# Mutating an antibody Fv against a Moraxella CDI immunity protein

The target, a CDI immunity protein domain-containing protein from Moraxella: MNTIFNNIDVLDKFSTAKLFFNLVYQDNYFLTVIDYLIDRHGFVSDDIGCVFPDPDSYYEEDHFDGVRFFIGGQELTVSDDEFKNLLYEACEKYNKIHPNYNFFGTEPD

The starting Fv: VH: QVQLLESGGKLVKPGGSLRLSCAASGFSFSYKRMIWIRQAPGKGLEWISYIGYTGNRKIYADSLMGRFTISRDNAKNSLYLQMNSLRTEDTAVYYCARLSQLSHDKPIGPNNIDHWGQGTLVTVSS VL: DIVMTQSPLSLPVTPGEPASISCRSSQSLLDILGLDLLEWYLQKPGQSPQLLIYLASERFSGVPDRFSGSGSGTDFTLKISRVEAEDAGVYYCMQSLRRRFTFGGGTKVEIK

Modelled complex:
């Protein structure tokens, strides 16, 4: 099984997020998804996703703080700082397997 | 109500500089990716610059040859375009525009321009 | 850059009649998920452009159902089933597959 996060502990606070990155990696969407997430552009495919709050939404469920990952009925909302760390870690693990790729383009933070 | 209002367009001489502003209201500006688009008189639309929501990720049309800088101030809900070494070919109406946010009920191919400002005219002439 | 080519350049239309506008891209606009990243915009006289169609065939909020988009890959069509006076203006296709967006040259729809 091709994964970028290996040996995910079921008790890991970030297990849903790490599983999300493994699923998009396995489906060959990883590079596209990272490009979306860097710009706070959410991604949803079937029953998996990573979405950002929309304080302008009529719907209260869109008024959360942080960043929300989901896989089917599993849901994890992380802080913006936690999200940045997960995103960085996912990109670094990808680069361990593949040639060094510049995920953050011309203007990384 | 979403509003985008450009300002700062005026007549300038070739080689000059000008800074355009775009005041945003009625939405969470700091969550949205923004772009500049221009339209020369009687001509079509040309995208010229893109900025990510934090202001860190910036992309420019090659035709600008490094002469323009996009920036944003999220505390002031404002988008900017600094234009240097202006040429007559830069004469256009300049629009600021907002890129769509992902809706939780649809997969998005997600660089839709869902709101445009009214535009500000920049004229570069001797 | 992806080149977008529209035809016709000018389209005079009698009110109540259909209109059809073609847009072709120099390369496929299908993304990795199989979505066609092609939009249609209308610029009415004296106004800023407004979004009509995204993902090649999806109508934006508030757009009347007489507007429809179709096509896939490199060939796209915007149809207006019965043109009204308020539909006059210049129609642009745009590719959004790359953030270096490119527009077609425009099709001016004039009401006779």
């Amino acid at each position: 099984m091709n994964t970028i996060f290996n040996n995910i502990d079921v008790l890991d606070k970030f297990s849903t997020a790490k599983l999300f990155f493994n699923l998009v990696y396995q489906d060959n969407y990883f590079l596209t998804v990272i490009d979306y997430l860097i710009d706070r552009h959410g991604f949803v495919s079937d029953d998996i996703g990573c979405v950002f709050p929309d304080p302008d939404s009529y719907y209260e469920e869109d008024h959360f703080d942080g960043v929300r990952f989901f896989i089917g009925g599993q849901e994890l909302t992380v802080s913006d700082d936690e999200f940045k760390n997960l995103l960085y870690e996912a990109c670094e693990k990808y680069n361990k397997i593949h040639p060094n790729y510049n995920f953050f383009g011309t203007e990384p933070d | 109500q979403v509003q985008l209002l450009e300002s700062g367009g005026k007549l300038v001489k070739p080689g000059g500089s000008l800074r355009l502003s775009c005041a945003a209201s009625g939405f969470s500006f700091s969550y949205k990716r923004m772009i500049w688009i221009r339209q020369a008189p009687g001509k079509g639309l040309e995208w010229i610059s893109y900025i990510g929501y934090t202001g860190n990720r910036k992309i420019y049309a090659d035709s600008l040859m490094g002469r323009f800088t996009i920036s944003r101030d999220n505390a002031k809900n404002s988008l900017y375009l600094q234009m240097n070494s202006l040429r007559t070919e830069d004469t256009a109406v300049y629009y600021c525009a907002r890129l769509s946010q992902l809706s939780h009920d649809k997969p998005i191919g997600p660089n839709n321009i869902d709101h445009w400002g009214q535009g500000t005219l920049v004229t570069v002439s001797s | 850059d992806i080149v977008m080519t529209q035809s016709p350049l000018s389209l005079p239309v009698t009110p109540g009649e259909p209109a059809s506008i073609s847009c072709r891209s120099s390369q496929s606009l299908l993304d990795i998920l199989g979505l066609d990243l092609l939009e249609w915009y209308l610029q009415k006289p004296g106004q800023s452009p407004q979004l009509l169609i995204y993902l090649a065939s999806e109508r934006f909020s508030g757009v009347p159902d007489r507007f429809s988009g179709s096509g896939s890959g490199t060939d796209f069509t915007l149809k207006i089933s019965r043109v009204e006076a308020e539909d006059a203006g210049v129609y642009y296709c745009m590719q959004s597959l790359r953030r270096r967006f490119t527009f077609g040259g425009g099709t001016k729809v004039e009401i006779k």

The site took in a target helix bearing Tyr29, Asp35 and Asp39, the segment from Arg40 to Phe43, and a loop running through Pro53, Pro55 and Asp56. Residues are numbered sequentially along each chain, not by an antibody scheme. Every structure and binding effect here was computed; none was measured.

## Trial 1: VH G52F

The predicted affinity of the VH G52F variant came out far behind that of the starting design. Gly52, in CDR-H2, had just grazed target Asp39. With phenylalanine, the complex could not be modelled reliably. Presumably a bulky nonpolar ring fitted poorly beside that carboxylate.

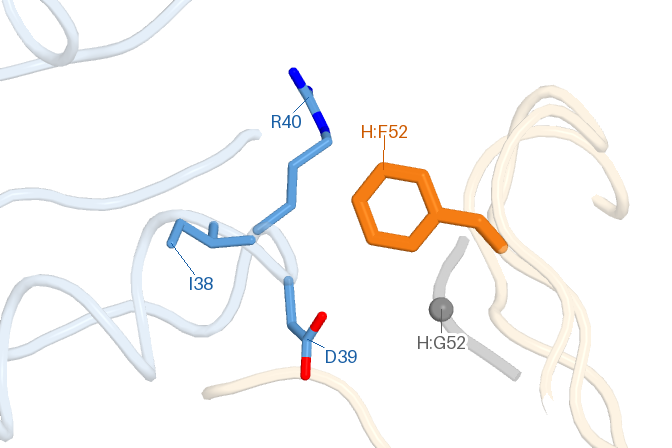
VH G52F near target Ile38, Asp39 and Arg40, with the old side chain gray, the new one orange and target residues blue. These views use one predicted model apiece and draw its polar contacts as dashes; the discussion ignores those that don't recur across predictions.

## Trial 2: VH F27D and H104F

VH F27D with H104F left the predicted interaction about as strong as before. In CDR-H1, Asp27 gave up a marginal contact with target Asp56. In CDR-H3, Phe104 lay against target Glu61 and made a backbone hydrogen bond to Asp62, both of which histidine had only brushed. VH Arg98 gained a salt bridge to Asp56 while VH Ser28 lost its backbone bond there, so gains and losses may have cancelled. Neither mutation was kept.

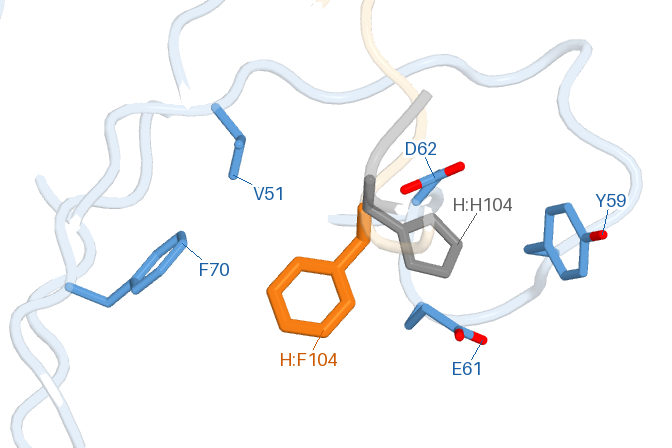
VH H104F with target Tyr59, Glu61 and Asp62.

## Trial 3: VH F27M, T54I and I108L

With VH F27M, T54I and I108L, recognition was predicted to continue essentially unaltered. All three positions were peripheral in this pose. Met27 skimmed target Asp56 as phenylalanine had, while Ile54 and Leu108 lost only faint contacts. The starting sequence remained the working design.

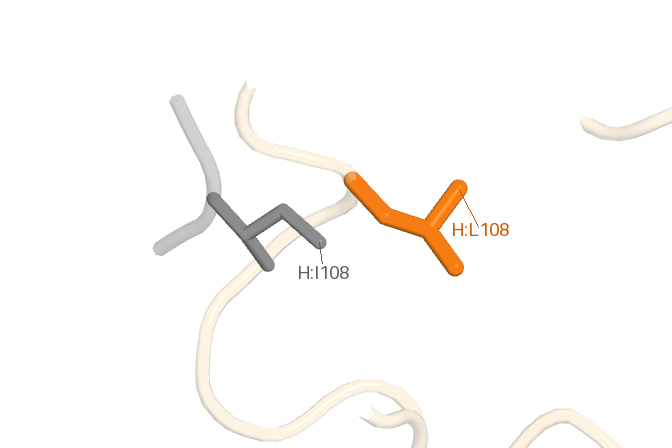
VH I108L, with the old binder superposed on the new pose and no target residue near enough to draw.

## Trial 4: VH G52N and P110G

In the modelled complex, the VH G52N and P110G variant bound more favorably than the working design. Asn52 rested against target Asp39 and hydrogen-bonded to it, as a small amide readily can with a carboxylate. Gly110 gave up most of proline's contact with target His41, though it may have loosened CDR-H3. The credit could not be divided, and both were carried forward.

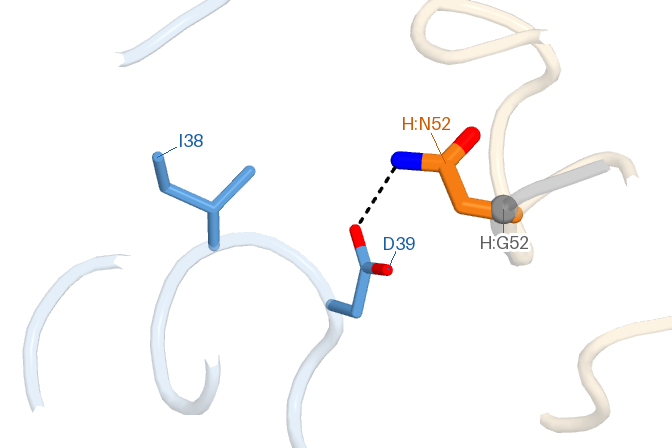
VH G52N beside target Ile38 and Asp39.

## Trial 5: VL R98K and R99L

In computed affinity, VL R98K with R99L fell far behind the working design, and no dependable pose emerged. In CDR-L3, Arg98 had held no lasting target contact, whereas Arg99 had formed salt bridges with target Asp35 and Asp39. Leucine cannot pair with those charges, making R99L the likelier cause.

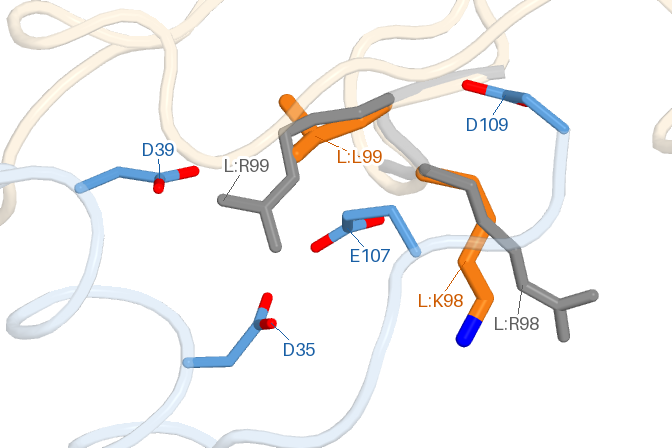
VL R99L and R98K with target Asp35, Asp39, Glu107 and Asp109.

## Trial 6: VH Y31E and VL R99L

VH Y31E with VL R99L greatly weakened the predicted interaction, again leaving the pose uncertain. The Arg99 bridges were removed once more, and VH Tyr31, which had lain against target Pro55, became an acid facing an already acidic protein. Suspicion of R99L grew, although it was never tested alone.

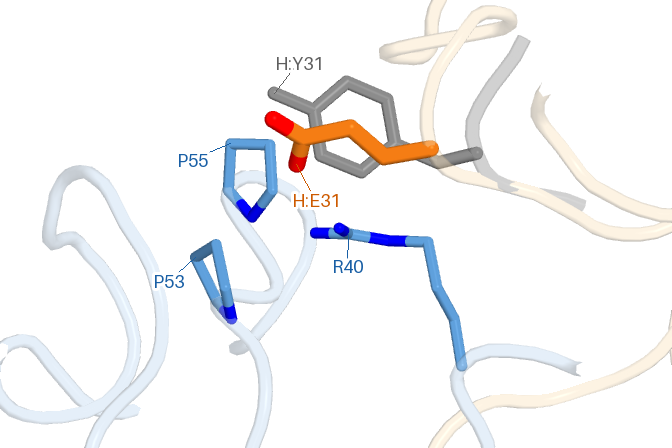
VH Y31E near target Arg40, Pro53 and Pro55.

## Trial 7: VH Y53P

Recognition was expected to improve with VH Y53P. Tyrosine had leaned on target Asp39 and Arg40; proline kept only Asp39, while VH Arg33 picked up contact with target His41. These contacts hardly explained the gain, though proline may have steadied CDR-H2. The mutation joined the working design.

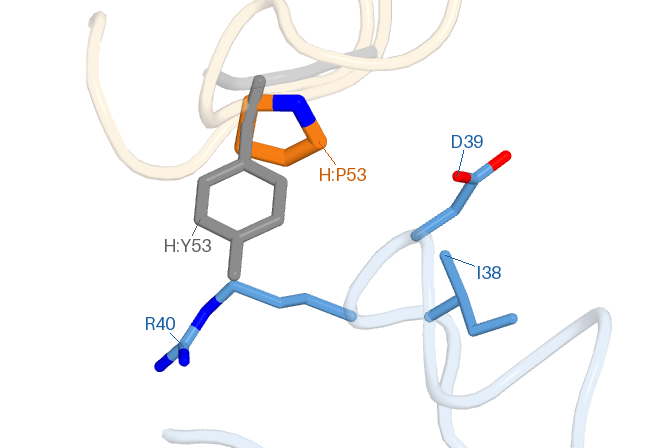
VH Y53P with target Ile38, Asp39 and Arg40.

## Trial 8: VH R57L

The VH R57L variant was modelled as binding far less favorably than the working design. Arg57, in CDR-H2, had bridged target Asp35 and Asp39 while lying along Ile38. Leucine scarcely reached Ile38 or Asp39, and the VH Asn52 hydrogen bond to Asp39 went too. This single change argued that the acidic pair needed a long, positively charged partner here.

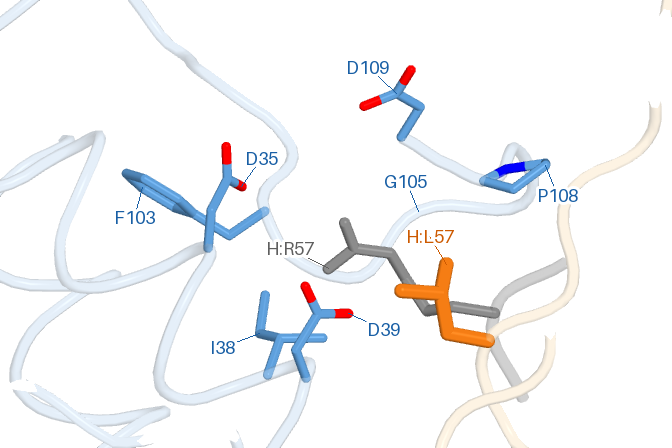
VH R57L facing target Asp35, Ile38 and Asp39.

## Trial 9: VH Y31V and Q101W

The predicted affinity with VH Y31V and Q101W came out behind the working design's. Val31 traded tyrosine's contacts with target Pro53 and Pro55 for Arg40. In CDR-H3, Trp101 spread over target His41, Gly42, Val51 and Phe52 but gave up glutamine's hydrogen bond to the Pro53 backbone. VH Ser28 also let go of Pro55 and Asp56. The added packing apparently did not repay the looser grip on that loop.

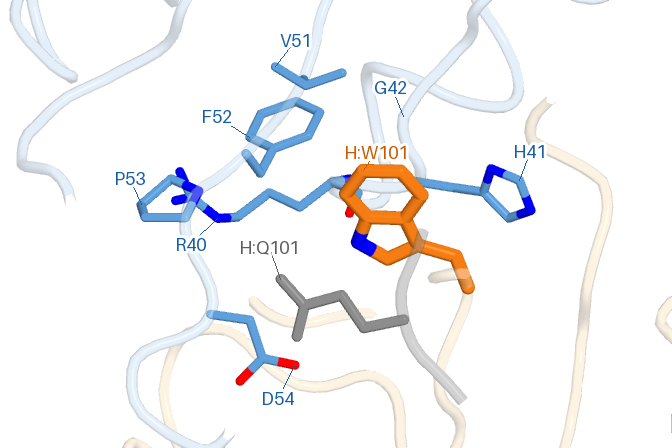
VH Q101W among target His41, Gly42, Val51, Phe52 and Pro53.

## Trial 10: VH P107I, G109S and N111Y

Together, VH P107I, G109S and N111Y greatly strengthened the predicted interaction. These CDR-H3 positions had previously made little or no target contact. Now Ser109 hydrogen-bonded to target Tyr36, Tyr111 nestled against Tyr36 and His41, and Ile107 brushed Val44.

The pose shifted as well: VH Arg33 bonded to the backbone of target Asp39 and Arg40, while VH Lys32 lost salt bridges to Asp54 and Asp56. A closer fit around the target's aromatic rings plausibly drove the gain, but no mutation could claim it alone. All three entered the working design.

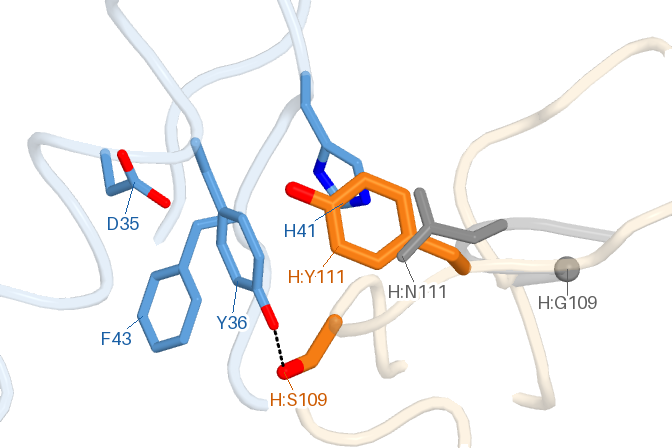
VH N111Y and G109S with target Tyr36, His41 and Phe43.

## Trial 11: VH Q101E

With VH Q101E, predicted recognition carried on much as before. In the shifted pose, Gln101 lay against target His41 and hydrogen-bonded to the Gly42 backbone. Glutamate did both, suggesting that shape mattered more than charge here. Glutamine was retained.

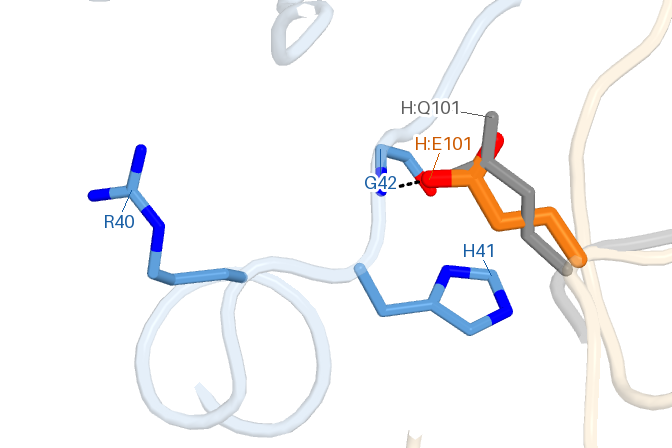
VH Q101E beside target Arg40, His41 and Gly42.

## Trial 12: VH G110N and VL L33A

In the computed complex, VH G110N with VL L33A bound much less favorably than the working design. Leu33, in CDR-L1, had covered target Tyr29, Phe43 and Ser45; alanine was too short to hold any of them. Asn110 kept glycine's backbone bond to target His41 but lost the one to Tyr36. The backbone pairing of VH Lys106 with target Asp46 and VH Ile108 with Val44 also came undone. Either the lost hydrophobic cover or a disturbed CDR-H3 could have been responsible.

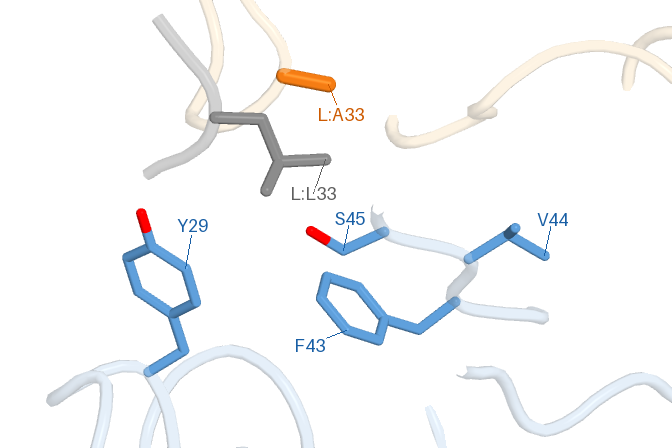
VL L33A with target Tyr29, Phe43 and Ser45.

## Trial 13: VH Y50L and VL I32L

The computed affinity with VH Y50L and VL I32L trailed the working design's. Leu50 could not replace tyrosine's hydrogen bond to target Asp39, and VH Asn52 lost its own, although VH Tyr111 gained one. VL Leu32 stayed against target Tyr29, adding a backbone bond, but left Thr32 and Phe43. Both the polar network and the hydrophobic fit may have suffered.

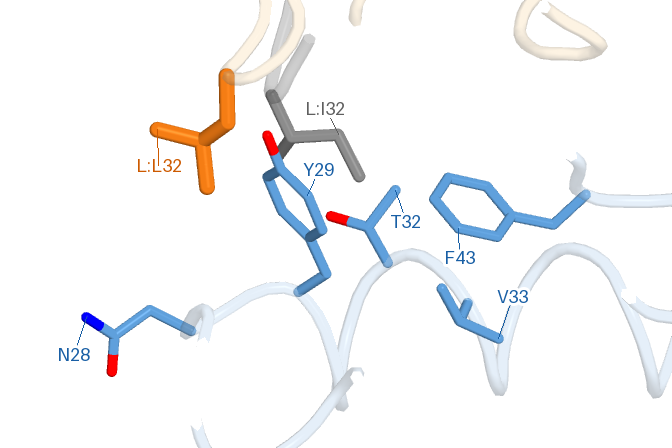
VL I32L near target Tyr29, Thr32 and Phe43.

## Trial 14: VH R57P

VH R57P sharply weakened the predicted interaction. Proline still met target Ile38 but lost the salt bridges to Asp35 and Asp39 and a hydrogen bond to the Phe103 backbone. VL Arg99 also lost its bridge to Asp35. As with leucine, nonpolar contact seemed no substitute for the charge.

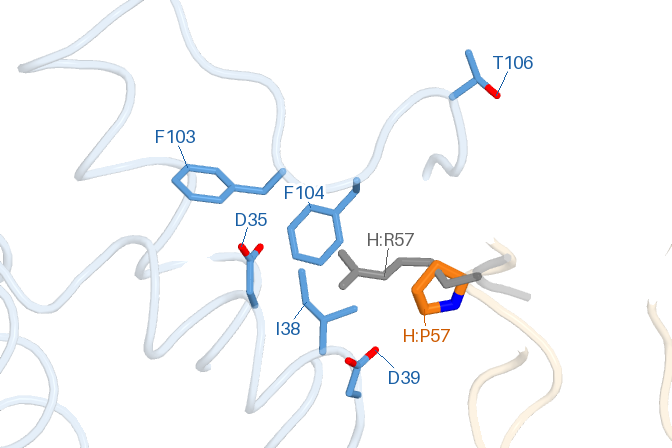
VH R57P with target Asp35, Ile38, Asp39 and Phe103.

## Trial 15: VL R98L and R100N

Recognition was predicted to stay about level with VL R98L and R100N. These arginines had only skimmed target Asp109 and Glu107, respectively, and their replacements made no persistent contact. Positive charge merely near the target's acids seemed to be worth little. The working design was unchanged.

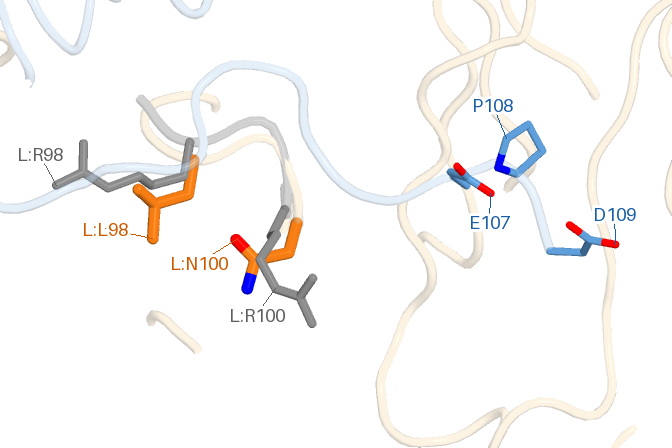
VL R98L and R100N near target Glu107, Pro108 and Asp109.

## Trial 16: VH R57Y, I59Y and S109R

The variant with VH R57Y, I59Y and S109R bound far less favorably than the working design in the model. Tyr57 touched target Ile38 and Gly105 but made no salt bridges, and VH Tyr59 found no stable partner. Arg109 exchanged serine's hydrogen bond to target Tyr36 for packing against Tyr36 and Phe43. Given the earlier single mutations, losing Arg57 could have sufficed, though the others may have contributed.

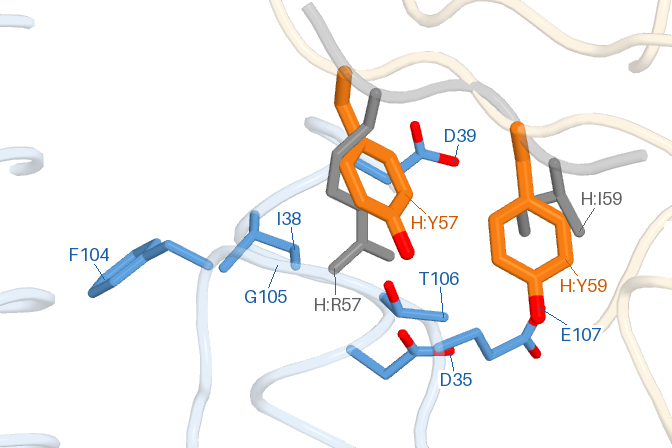
VH R57Y and I59Y with target Asp35, Ile38, Asp39, Gly105 and Glu107.

## Trial 17: VH Y50R, I108F and VL L33I

The predicted affinity with VH Y50R, VH I108F and VL L33I came out about even with the working design's. Arg50 replaced a hydrogen bond to target Asp39 with a salt bridge, while VL Arg99 lost its bridge to that residue. Phe108 kept side-chain contact with target Val44 but not Gly42, Phe43 or the backbone bond. VL Ile33 still covered target Tyr29 and Phe43. New charge pairs, including VH Lys32 with target Asp54 and Asp56, may have offset the losses. None of the three was kept.

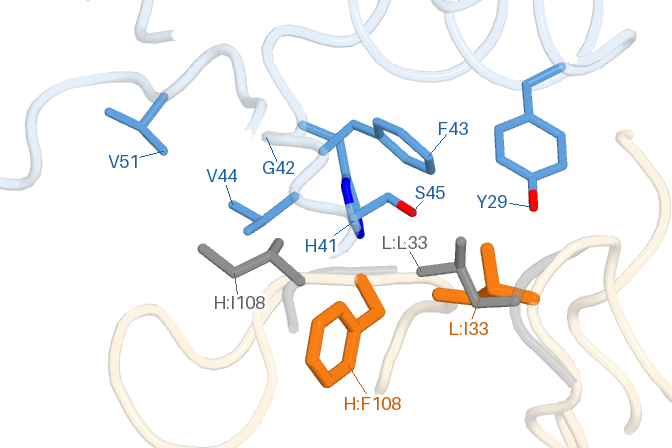
VH I108F and VL L33I with target Tyr29, Gly42, Phe43, Val44 and Ser45.

## The final design and what the target wants

The best design was the one from trial 10: VH: QVQLLESGGKLVKPGGSLRLSCAASGFSFSYKRMIWIRQAPGKGLEWISYINPTGNRKIYADSLMGRFTISRDNAKNSLYLQMNSLRTEDTAVYYCARLSQLSHDKIISGYNIDHWGQGTLVTVSS VL: DIVMTQSPLSLPVTPGEPASISCRSSQSLLDILGLDLLEWYLQKPGQSPQLLIYLASERFSGVPDRFSGSGSGTDFTLKISRVEAEDAGVYYCMQSLRRRFTFGGGTKVEIK

It carried VH G52N, Y53P, P107I, G109S, P110G and N111Y. Its interface was modelled with confidence, and it was predicted to bind far better than the start.

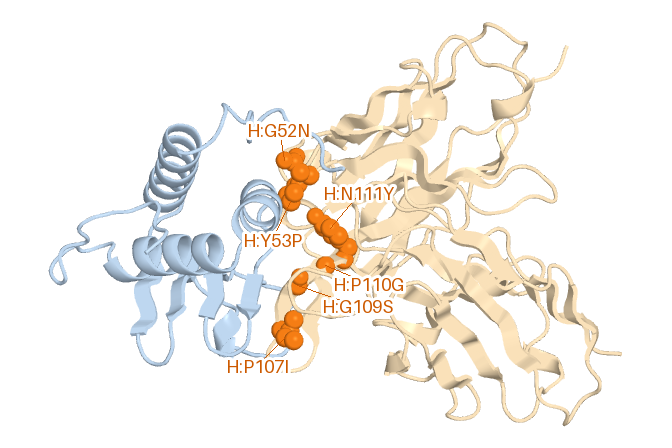
The final complex, with the target pale blue, the binder pale orange and side chains that differ from the start as orange spheres.

Above all, the predictions favored arginine facing target Asp35 and Asp39, clearly at VH 57 and probably at VL 99. Around Asp39 they favored hydrogen-bond donors, tyrosine or perhaps arginine at VH 50 and asparagine at VH 52, with proline at VH 53.

Against target Tyr36 and His41, they favored VH Ser109, Gly110 and Tyr111 as a group, with the preceding CDR-H3 backbone paired to Val44 and Asp46. Target Tyr29 and Phe43 appeared to want sizeable aliphatic side chains at VL 32 and 33, and the Pro53 to Asp56 loop suited VH Tyr31 and Ser28.

The changes to avoid, on these predictions, were replacing either key arginine with an uncharged residue and putting a bulky ring at VH 52. Shrinking VL Leu33, or replacing VH Tyr31 or Gly110, also looked risky, though each was tried only alongside another mutation.